# Side-chain changes in a minibinder against a DUF4288 domain-containing protein

The target is a DUF4288 domain-containing protein from Bacillaceae.

Target sequence: MYNWLSIKVVANQRQDDQAAQDTYEFFHDILTEDHLVSDLSVEVSHEYYVVHYRQNGEEDSKKFPVELIEALLTSIENEPKYNHQ

Starting binder sequence: SLSLFFFLFGLVGAAQEPNPEKHLKRFINKQKKNASPEVQEFLKRYSKKELIDFAKKAVKMGLSDNQLFKVADIAMENKDMSLEDILKKVLQ

This is the structural model for those sequences.
């Protein structure tokens, strides 16, 4: 779910980037088709991304720190030629 | 190249799944049909087996996103370099 959410925020900011869209779709398909996750929704606050979902007939959620999820997007946006660590 | 990075990110993510070869083969096959010219050129250099072996090793070695960016850069600049040698250079 971390990979799915991390690429989702990047793909949303780069809707014209087909590689980002393809990678997002691939992780989404793994969740929905292979892990049988449904009713995916995402909430964001200043501190957390919260993913709500249904699996095995149960509703559940996972929290991720905003810093963690947006790290990749921030790297791309702040350094046109990438500046890695 | 960002396109190549996104492909590598997807490849390593597929390798983290419980049935990694199923997901790796599916992702590679889909990319061969629809990927950008940069990714398609990369896919022509290496076999599926080499790509799968790279992805599994990348997971085992714990490559970071920054290291994957470096793999993408080295691959774009050095079209004759093997995946194994690129990985060795990034892990230095």
């Amino acid at each position: 779910m971390y990979n799915w959410l991390s690429i989702k925020v990047v793909a949303n900011q780069r809707q014209d980037d087909q590689a980002a869209q393809d990678t997002y779709e691939f992780f989404h398909d793994i969740l929905t088709e292979d892990h049988l996750v449904s009713d995916l929704s995402v909430e964001v606050s200043h501190e957390y991304y919260v993913v709500h979902y249904r699996q095995n007939g149960e509703e559940d959620s996972k929290k991720f720190p905003v810093e963690l999820i947006e790290a990749l997007l921030t790297s791309i946006e702040n350094e046109p030629k990438y500046n890695h660590q | 190249s960002l396109s190549l990075f996104f492909f590598l990110f997807g490849l390593v993510g597929a390798a983290q799944e419980p049935n990694p070869e199923k997901h790796l083969k599916r992702f590679i096959n889909k990319q061969k049909k629809n990927a950008s010219p940069e990714v398609q050129e990369f896919l022509k250099r290496y076999s599926k087996k080499e790509l799968i072996d790279f992805a599994k090793k990348a997971v085992k070695m714990g490559l970071s996103d920054n290291q994957l960016f470096k793999v993408a850069d080295i691959a774009m600049e050095n079209k004759d370099m093997s995946l194994e040698d690129i990985l060795k250079k990034v892990l230095q």

All structures and binding effects described here are computed predictions, not measurements.

## Design 1: p.Gly10Ala

The change p.Gly10Ala adds a methyl group in binder helix 1, where glycine only grazes target Thr23, Phe26 and Phe27. Predicted affinity is essentially unchanged, and the starting design remains the running best. Alanine rests against target Phe26, while binder Phe9 loses target Ile7. There seems to be room for a methyl group, but little to gain from it.

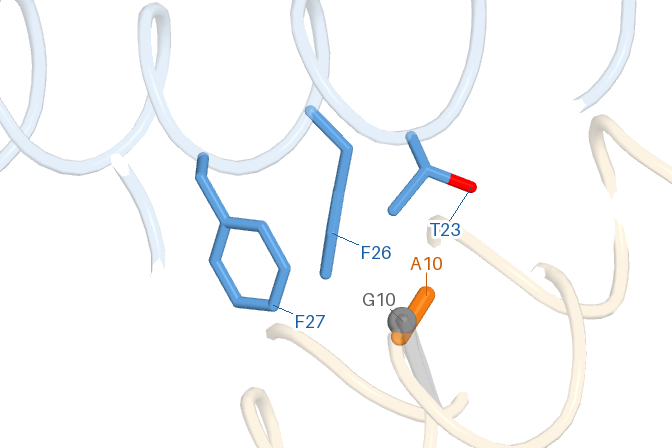
The p.Gly10Ala site, with the old residue in gray, the new side chain in orange, and target Thr23, Phe26 and Phe27 in blue. These views use one predicted model apiece and draw its polar contacts as dashes; the text goes by what most predictions agree on, which may be fewer bonds.

## Design 2: p.Glu17Thr

Glu17, in a binder loop, lies against target Ile30 and hydrogen-bonds to His35. With p.Glu17Thr, predicted affinity falls, so glutamate stays. Threonine hardly reaches Ile30 and makes no hydrogen bond to His35, although binder Pro18 now touches that histidine. The branched side chain is probably too short to do both of glutamate's jobs.

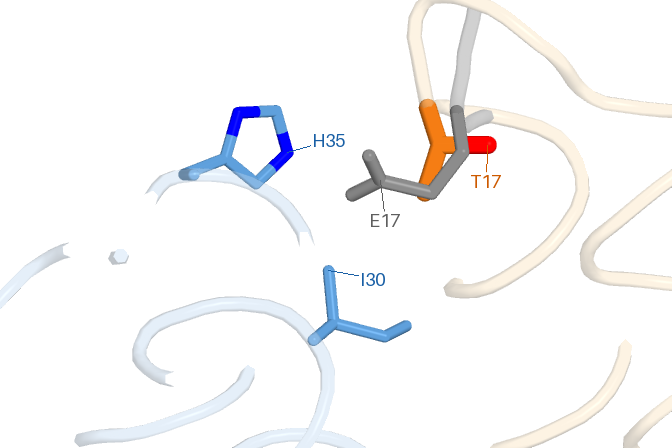
The change p.Glu17Thr beside target Ile30 and His35.

## Design 3: p.Gln31His, p.Asn66Ser, p.Ala72Val, p.Asp73Ile

In binder helix 2, p.Gln31His replaces a residue that brushes target Asp22. Helix 5 receives p.Asn66Ser and p.Ala72Val, at positions without stable target contacts, and p.Asp73Ile, where aspartate hydrogen-bonds to target Tyr82. The design is inferior by the score and is set aside.

His31 meets target Asp22, but none of the new helix 5 residues holds a contact, and binder Lys22 loses its salt bridge to target Asp34. The missing polar interactions may outweigh the added packing, though no single change can be blamed.

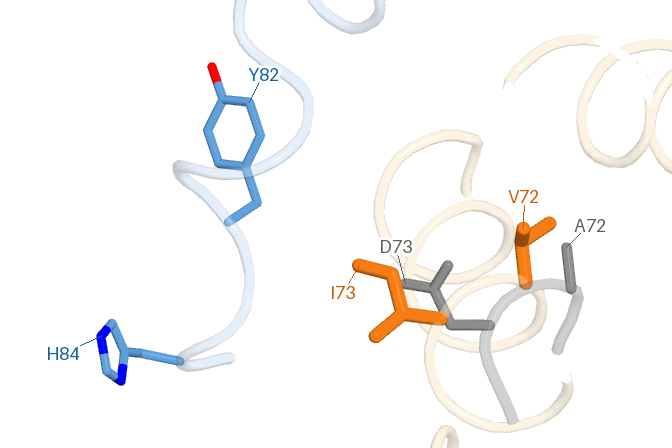
The changes p.Asp73Ile and p.Ala72Val, with target Tyr82 and His84.

## Design 4: p.Leu2Val, p.Phe9Leu, p.Arg26Tyr, p.Lys30Glu

Here p.Leu2Val shortens a binder loop residue touching target Ile76, and p.Phe9Leu removes a helix 1 ring from target Asn3, Ile7 and Phe27. In helix 2, p.Arg26Tyr and p.Lys30Glu replace the salt-bridge partners of target Asp34 and Glu25, respectively. Predicted affinity falls sharply, and none is kept.

Val2 skims target Arg14 and Asp17, Leu9 contacts target Leu72, Tyr26 contacts target Phe26, and Glu30 has no lasting partner. Smaller hydrophobic groups and the loss of positive charge opposite acidic residues could both contribute.

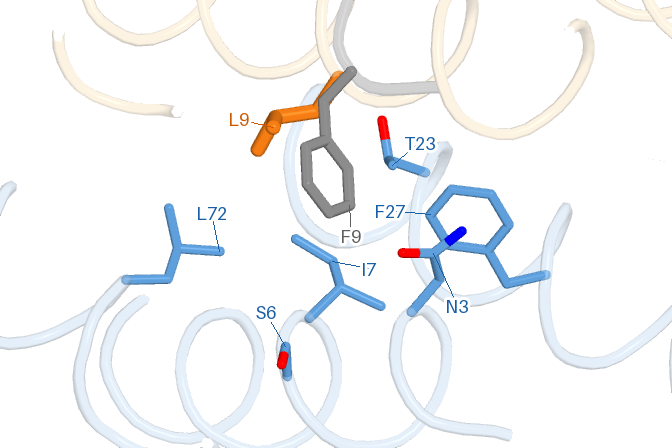
The change p.Phe9Leu among target Asn3, Ser6, Ile7, Thr23, Phe27 and Leu72.

## Design 5: p.Leu2Ile, p.Phe6Asn, p.His23Tyr, p.Phe69Met

This design combines p.Leu2Ile, beside target Ile76, with p.Phe6Asn, which removes a helix 1 ring surrounded by target Ile7, Val10, Asp17, Ala19, Ala20 and Ile76. It adds p.His23Tyr in helix 2, facing target Ile30 and Asp34, and p.Phe69Met in helix 5, facing target Leu72, Ile76 and Tyr82. By the score it is inferior, and the running best stands.

Ile2, Tyr23 and Met69 all find additional neighbors. Asn6 hydrogen-bonds to target Asp17 but gives up Ile7, Val10 and Ile76. That lost hydrophobic packing is a plausible cause, although it is not isolated.

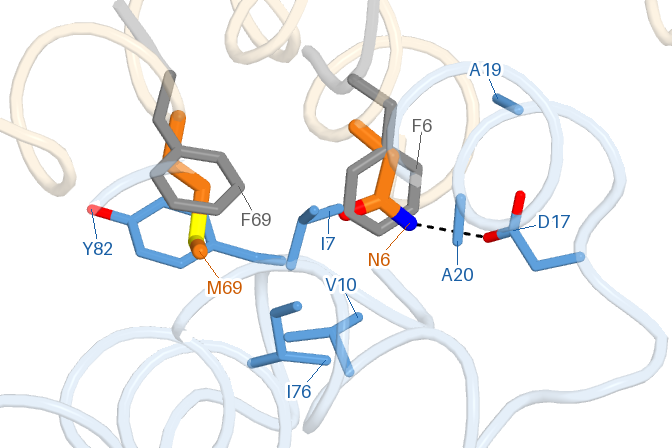
The changes p.Phe6Asn and p.Phe69Met, with target Ile7, Val10, Asp17, Ala19, Ala20, Ile76 and Tyr82.

## Design 6: p.Asn66Lys

Asn66 in binder helix 5 has no persistent target partner. Introducing a positive charge through p.Asn66Lys leaves predicted affinity about level, and the change is dropped. Lysine finds no partner either, which probably explains the indifference; binder Phe69 loses target Leu72 without evident cost.

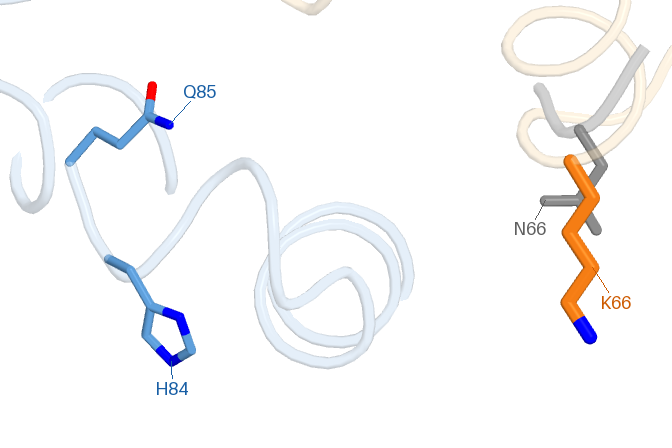
The change p.Asn66Lys, shown with target His84 and Gln85.

## Design 7: p.Ser3Lys

At the start of binder helix 1, p.Ser3Lys replaces a serine in faint contact with target Asp17 and Ala19. The design ties by the score, so serine remains. Lysine forms a salt bridge with Asp17 and leans on Ala19. The cost of desolvating the charges and ordering a flexible side chain may cancel the attraction.

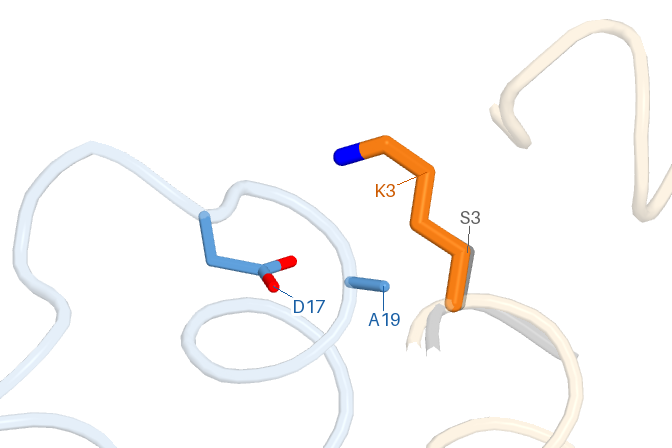
The change p.Ser3Lys next to target Asp17 and Ala19.

## Design 8: p.Leu2Phe, p.Phe5Leu, p.Lys22Arg, p.Asp65Pro

The pair p.Leu2Phe and p.Phe5Leu swaps the binder side chains that touch target Ile76 and Leu72, respectively. With them come p.Lys22Arg in helix 2, at a salt bridge to target Asp34, and p.Asp65Pro in helix 5, where aspartate just reaches target Tyr2. Predicted affinity rises, and all four changes enter the running best.

Phe2 spans target Arg14, Ile76 and Tyr82, and Pro65 settles against target Ala71 and Leu72. Leu5 and Arg22 keep their predecessors' partners. Broader packing at binder positions 2 and 65 is the likely benefit, but the credit belongs to the set.

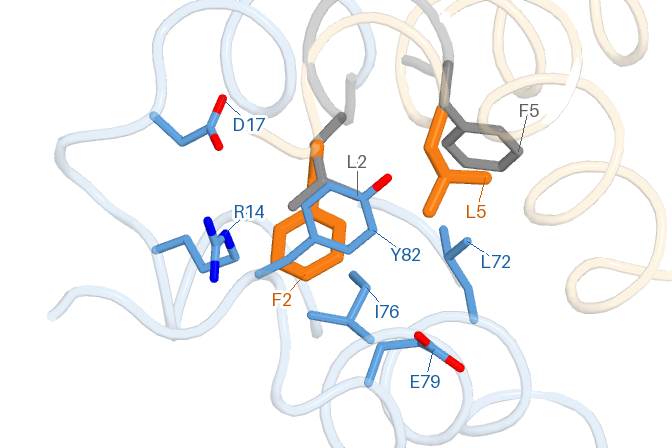
The changes p.Leu2Phe and p.Phe5Leu, with target Arg14, Asp17, Leu72, Ile76, Glu79 and Tyr82.

## Design 9: p.Phe69His

In the new running best, binder Phe69 lies against target Ser75, Glu79 and Tyr82. The design carrying p.Phe69His is superior by the score and becomes the running best in turn. Histidine hydrogen-bonds to the backbone of target Ser75 and contacts Ile76 and Glu79, while binder Phe2 trades target Tyr82 for Glu79. This partly polar patch appears to suit a smaller, polar ring better than a phenyl group.

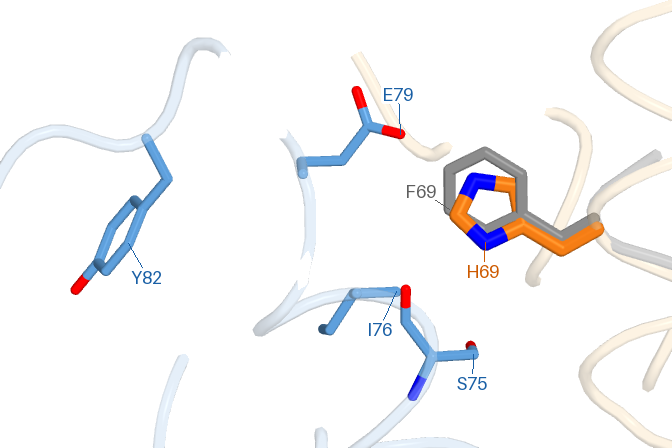
The change p.Phe69His beside target Ser75, Ile76, Glu79 and Tyr82.

## Design 10: p.Leu5Ala, p.Glu17Lys, p.Lys30Glu, p.His69Arg

The change p.Leu5Ala trims the binder side chain on target Leu72, and p.His69Arg replaces the ring bonded to target Ser75. Two charges are reversed: p.Glu17Lys at target Ile30 and His35, and p.Lys30Glu at a now marginal contact with target Glu25. Predicted affinity falls steeply, and the set is rejected.

The binder cannot be placed reliably on the target, so there are no new contacts to interpret. Reduced packing and mismatched charges are possible causes only.

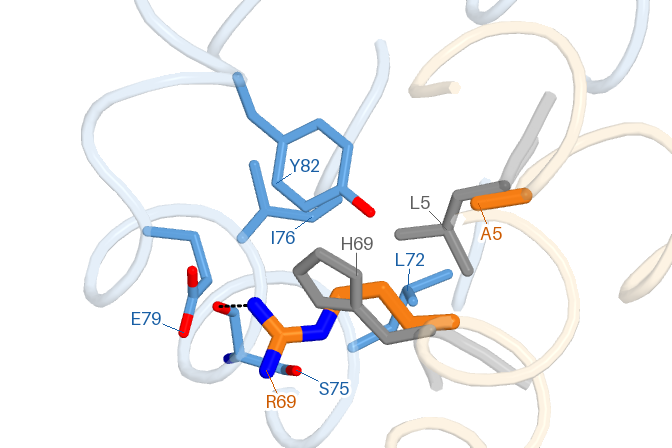
The changes p.His69Arg and p.Leu5Ala, with target Leu72, Ser75, Ile76, Glu79 and Tyr82.

## Design 11: p.Phe2Leu, p.Leu5Phe, p.His23Asp, p.Asp73Glu

Two reversions, p.Phe2Leu and p.Leu5Phe, affect the binder residues covering target Arg14, Leu72, Ile76 and Glu79. They accompany p.His23Asp, where histidine touches target Ile30 and hydrogen-bonds to Asp34, and p.Asp73Glu, near the like charge of target Glu79. The result is far inferior by the score and is not kept.

Leu2 retains only target Ile76, Phe5 touches target Leu72 and Ile76, and Glu73 has no stable contact. Asp23 puts a carboxylate close to target Asp34. Repulsion there, together with reduced packing at position 2, may account for the decline.

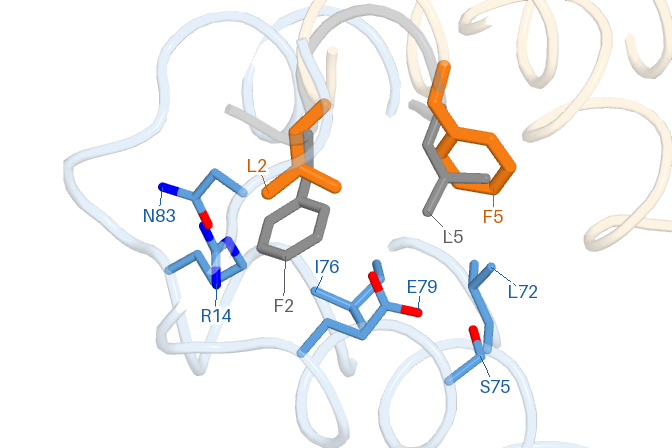
The changes p.Phe2Leu and p.Leu5Phe among target Arg14, Leu72, Ser75, Ile76, Glu79 and Asn83.

## Design 12: p.Ser3Pro

Binder Ser3 now only grazes target Ala19. With p.Ser3Pro, predicted affinity falls a long way, and serine is retained. Proline makes the same faint contact, so the contacts do not explain the loss. Since lysine is tolerated here, proline's constrained backbone or missing amide hydrogen may be responsible.

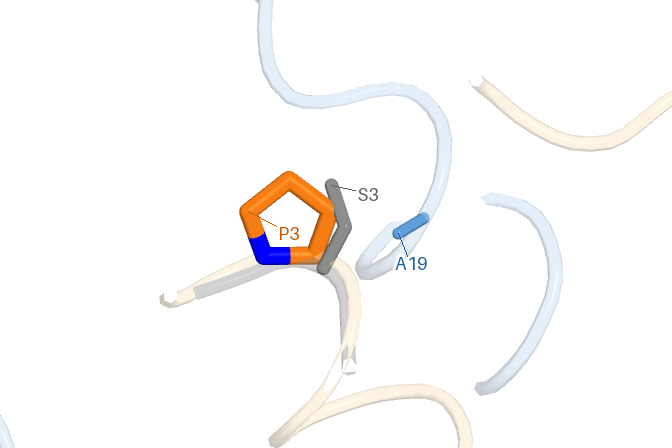
The change p.Ser3Pro next to target Ala19.

## Design 13: p.Phe6Tyr, p.Phe27Leu, p.Ser36Glu, p.His69Leu

The change p.Phe6Tyr adds a hydroxyl to the binder ring amid target Val10, Arg14, Asp17, Ala19, Ala20 and Ile76. It comes with p.Phe27Leu in helix 2, against target Phe26; p.Ser36Glu, at a loop position lacking stable contacts; and p.His69Leu, at the bond to target Ser75. Predicted affinity holds roughly steady, and the running best is unchanged.

Tyr6 hydrogen-bonds to target Arg14 and Asp17, Leu27 keeps target Phe26, and Leu69 touches only target Glu79. Hydrogen bonds to target Thr23, Asp34 and Ser75 disappear. Gains may offset losses, or those bonds may be individually dispensable.

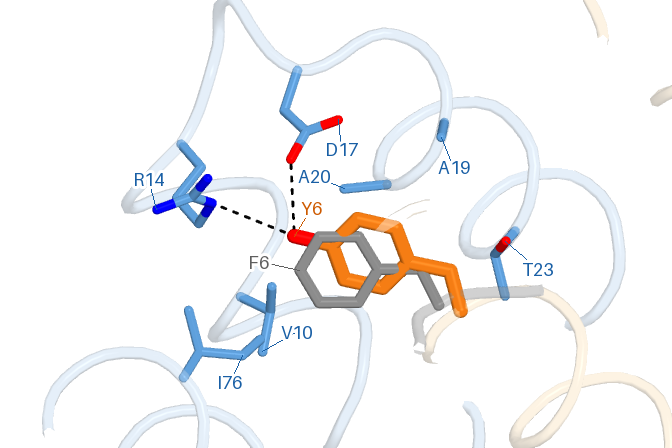
The change p.Phe6Tyr among target Val10, Arg14, Asp17, Ala19, Ala20, Thr23 and Ile76.

## Design 14: p.Phe6Trp

With p.Phe6Trp, a larger ring replaces binder Phe6 in its pocket by target Val10, Arg14 and Ile76. This design is inferior by the score and is discarded. Tryptophan hydrogen-bonds to target Asp17 and reaches Leu72 but leaves Arg14, and binder His69 loses target Glu79. The bulkier indole may shift the way the binder sits.

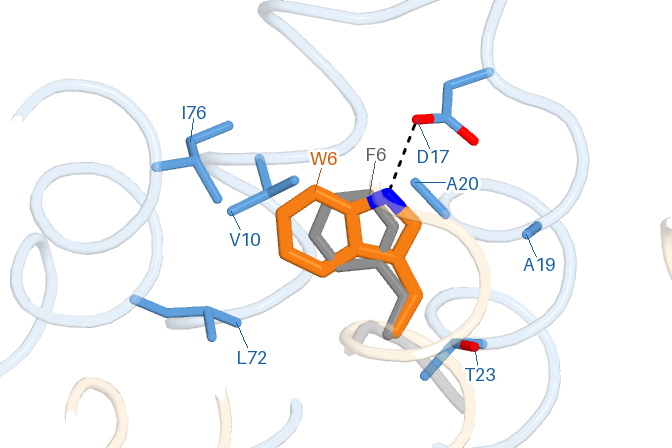
The change p.Phe6Trp, with target Val10, Asp17, Ala19, Ala20, Thr23, Leu72 and Ile76.

## Design 15: p.Phe27Ala

Binder Phe27 rests on target Phe26, and p.Phe27Ala removes its entire ring. The design is comparable by the score and is not adopted. Alanine still touches Phe26, as leucine does in design 13, suggesting that the ring itself contributes little.

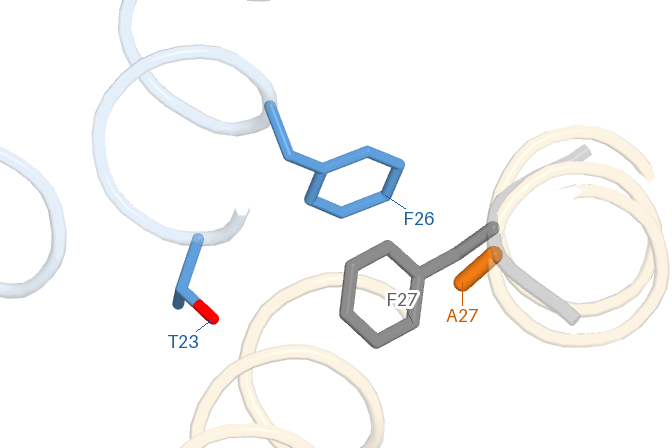
The change p.Phe27Ala beside target Thr23 and Phe26.

## Design 16: p.Phe2Trp

The change p.Phe2Trp enlarges the binder loop residue lying across target Arg14, Ile76 and Glu79. Predicted affinity falls, so phenylalanine stays. Tryptophan keeps these neighbors and adds target Tyr82, but binder Arg26 loses its salt bridge to target Asp34, and binder His69 leaves target Ile76. Accommodating the larger ring seems to cost interactions elsewhere.

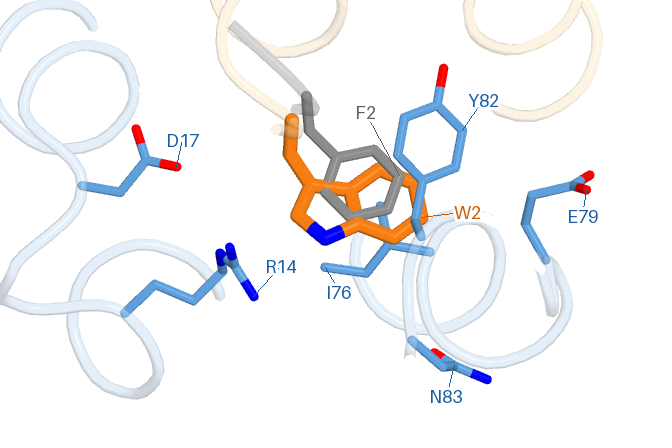
The change p.Phe2Trp among target Arg14, Asp17, Ile76, Glu79, Tyr82 and Asn83.

## Design 17: p.Phe2Met, p.Glu17Tyr, p.His23Phe, p.His69Met

Flexible chains replace two binder rings at target Ile76 and Glu79 through p.Phe2Met and p.His69Met. Meanwhile, p.Glu17Tyr and p.His23Phe replace the hydrogen-bond partners of target His35 and Asp34, respectively. By the score the combination is greatly inferior, and it goes no further.

Both methionines reach target Tyr82. Tyr17 lies against target Phe27, Ile30 and His35, and Phe23 against target Ile30, but neither keeps its predecessor's hydrogen bond. The added packing apparently fails to replace the polar contacts, though individual effects are unresolved.

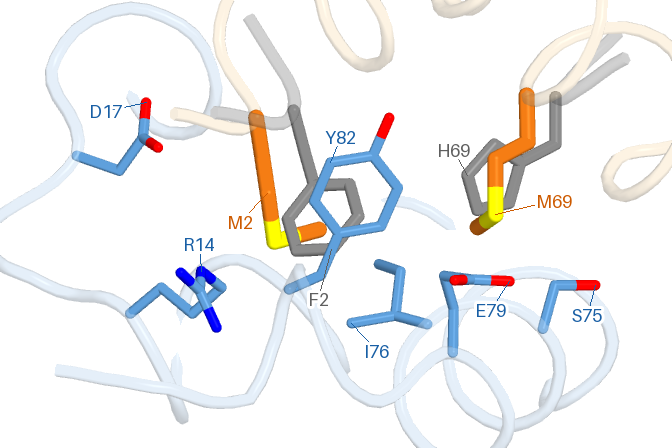
The changes p.Phe2Met and p.His69Met, with target Arg14, Asp17, Ser75, Ile76, Glu79 and Tyr82.

## Design 18: p.Leu5Ile, p.Phe6Leu, p.Phe9Glu, p.Gly10Val

All four changes lie in binder helix 1. The change p.Leu5Ile faces target Leu72, p.Phe6Leu removes the ring from the pocket by target Val10, and p.Phe9Glu replaces the ring touching target Asn3, Ser6, Ile7, Phe27 and Leu72. Alongside them, p.Gly10Val adds bulk near target Thr23, Phe26 and Phe27. Predicted affinity falls heavily, and the running best stands.

Val10 presses on target Thr23 and Phe26, but Ile5 scarcely reaches Leu72. Of their former target neighbors, position 6 keeps only Ala19 and Ala20, and position 9 only Leu72. Losing both aromatic anchors and bringing a charge to a largely nonpolar surface probably act together.

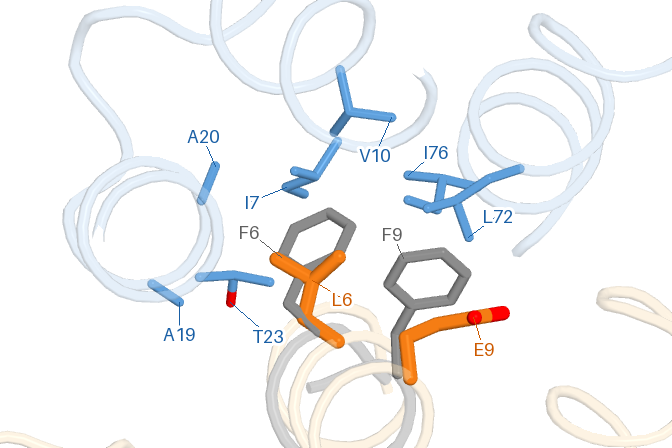
The changes p.Phe6Leu and p.Phe9Glu among target Ile7, Val10, Ala19, Ala20, Thr23, Leu72 and Ile76.

## Design 19: p.Phe6Tyr

Here p.Phe6Tyr appears alone, at the binder ring bordered by target Val10, Arg14, Asp17, Ala19, Ala20 and Ile76. Predicted affinity scarcely moves, and phenylalanine is retained. Tyrosine again hydrogen-bonds to target Arg14 and Asp17, while the backbone hydrogen bond with target Thr23 is lost. The new bonds may only repay that loss and the cost of desolvating the hydroxyl.

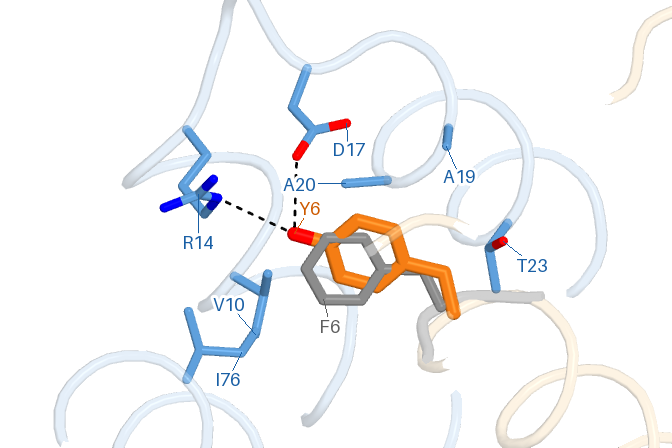
The single change p.Phe6Tyr, with target Val10, Arg14, Asp17, Ala19, Ala20, Thr23 and Ile76.

## The overall best: p.Leu2Phe, p.Phe5Leu, p.Lys22Arg, p.Asp65Pro, p.Phe69His

Design 9, which adds p.Phe69His to the four changes of design 8, is the overall best. Its predicted affinity is far above that of the starting design, and its interface is modeled with confidence.

Final binder sequence: SFSLLFFLFGLVGAAQEPNPERHLKRFINKQKKNASPEVQEFLKRYSKKELIDFAKKAVKMGLSPNQLHKVADIAMENKDMSLEDILKKVLQ

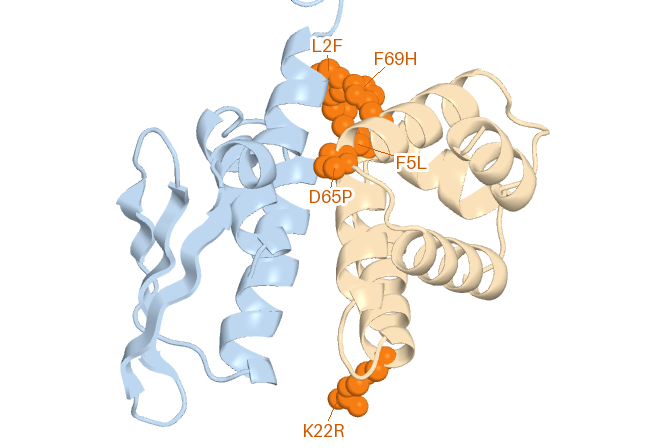
The whole final complex, with the target in pale blue, the binder in pale orange, and side chains that differ from the start as orange spheres.

## What this target wants from a binder

The predictions favor a hydrophobic center built on binder Phe2, Phe6 and Phe9, which together cover target Ile7, Val10, Phe27 and Ile76. Position 6 accepts phenylalanine or tyrosine, and phenylalanine outperforms tryptophan at both 2 and 6. Binder Leu5 and Pro65 extend the packing over target Leu72, although support for these two, and for Phe9, comes only from combined changes.

Around this center, the predictions favor matched polar groups. Binder position 17 does best with glutamate reaching target His35. Histidine at 69, beside target Ser75, is the only improvement traced to a single change, though leucine is tolerated in one combination. Binder His23 and Arg26 complement target Asp34, and every combination replacing either fares worse. Binder positions 27 and 66 appear permissive.

The features to avoid are proline at binder position 3, tryptophan at 2 or 6, threonine at 17 and, less certainly, nonaromatic residues at 6 or 9 and a negative charge facing target Asp34. An added salt bridge, hydrogen bond or larger ring does not by itself ensure higher predicted affinity, and each must be weighed against the contacts it displaces.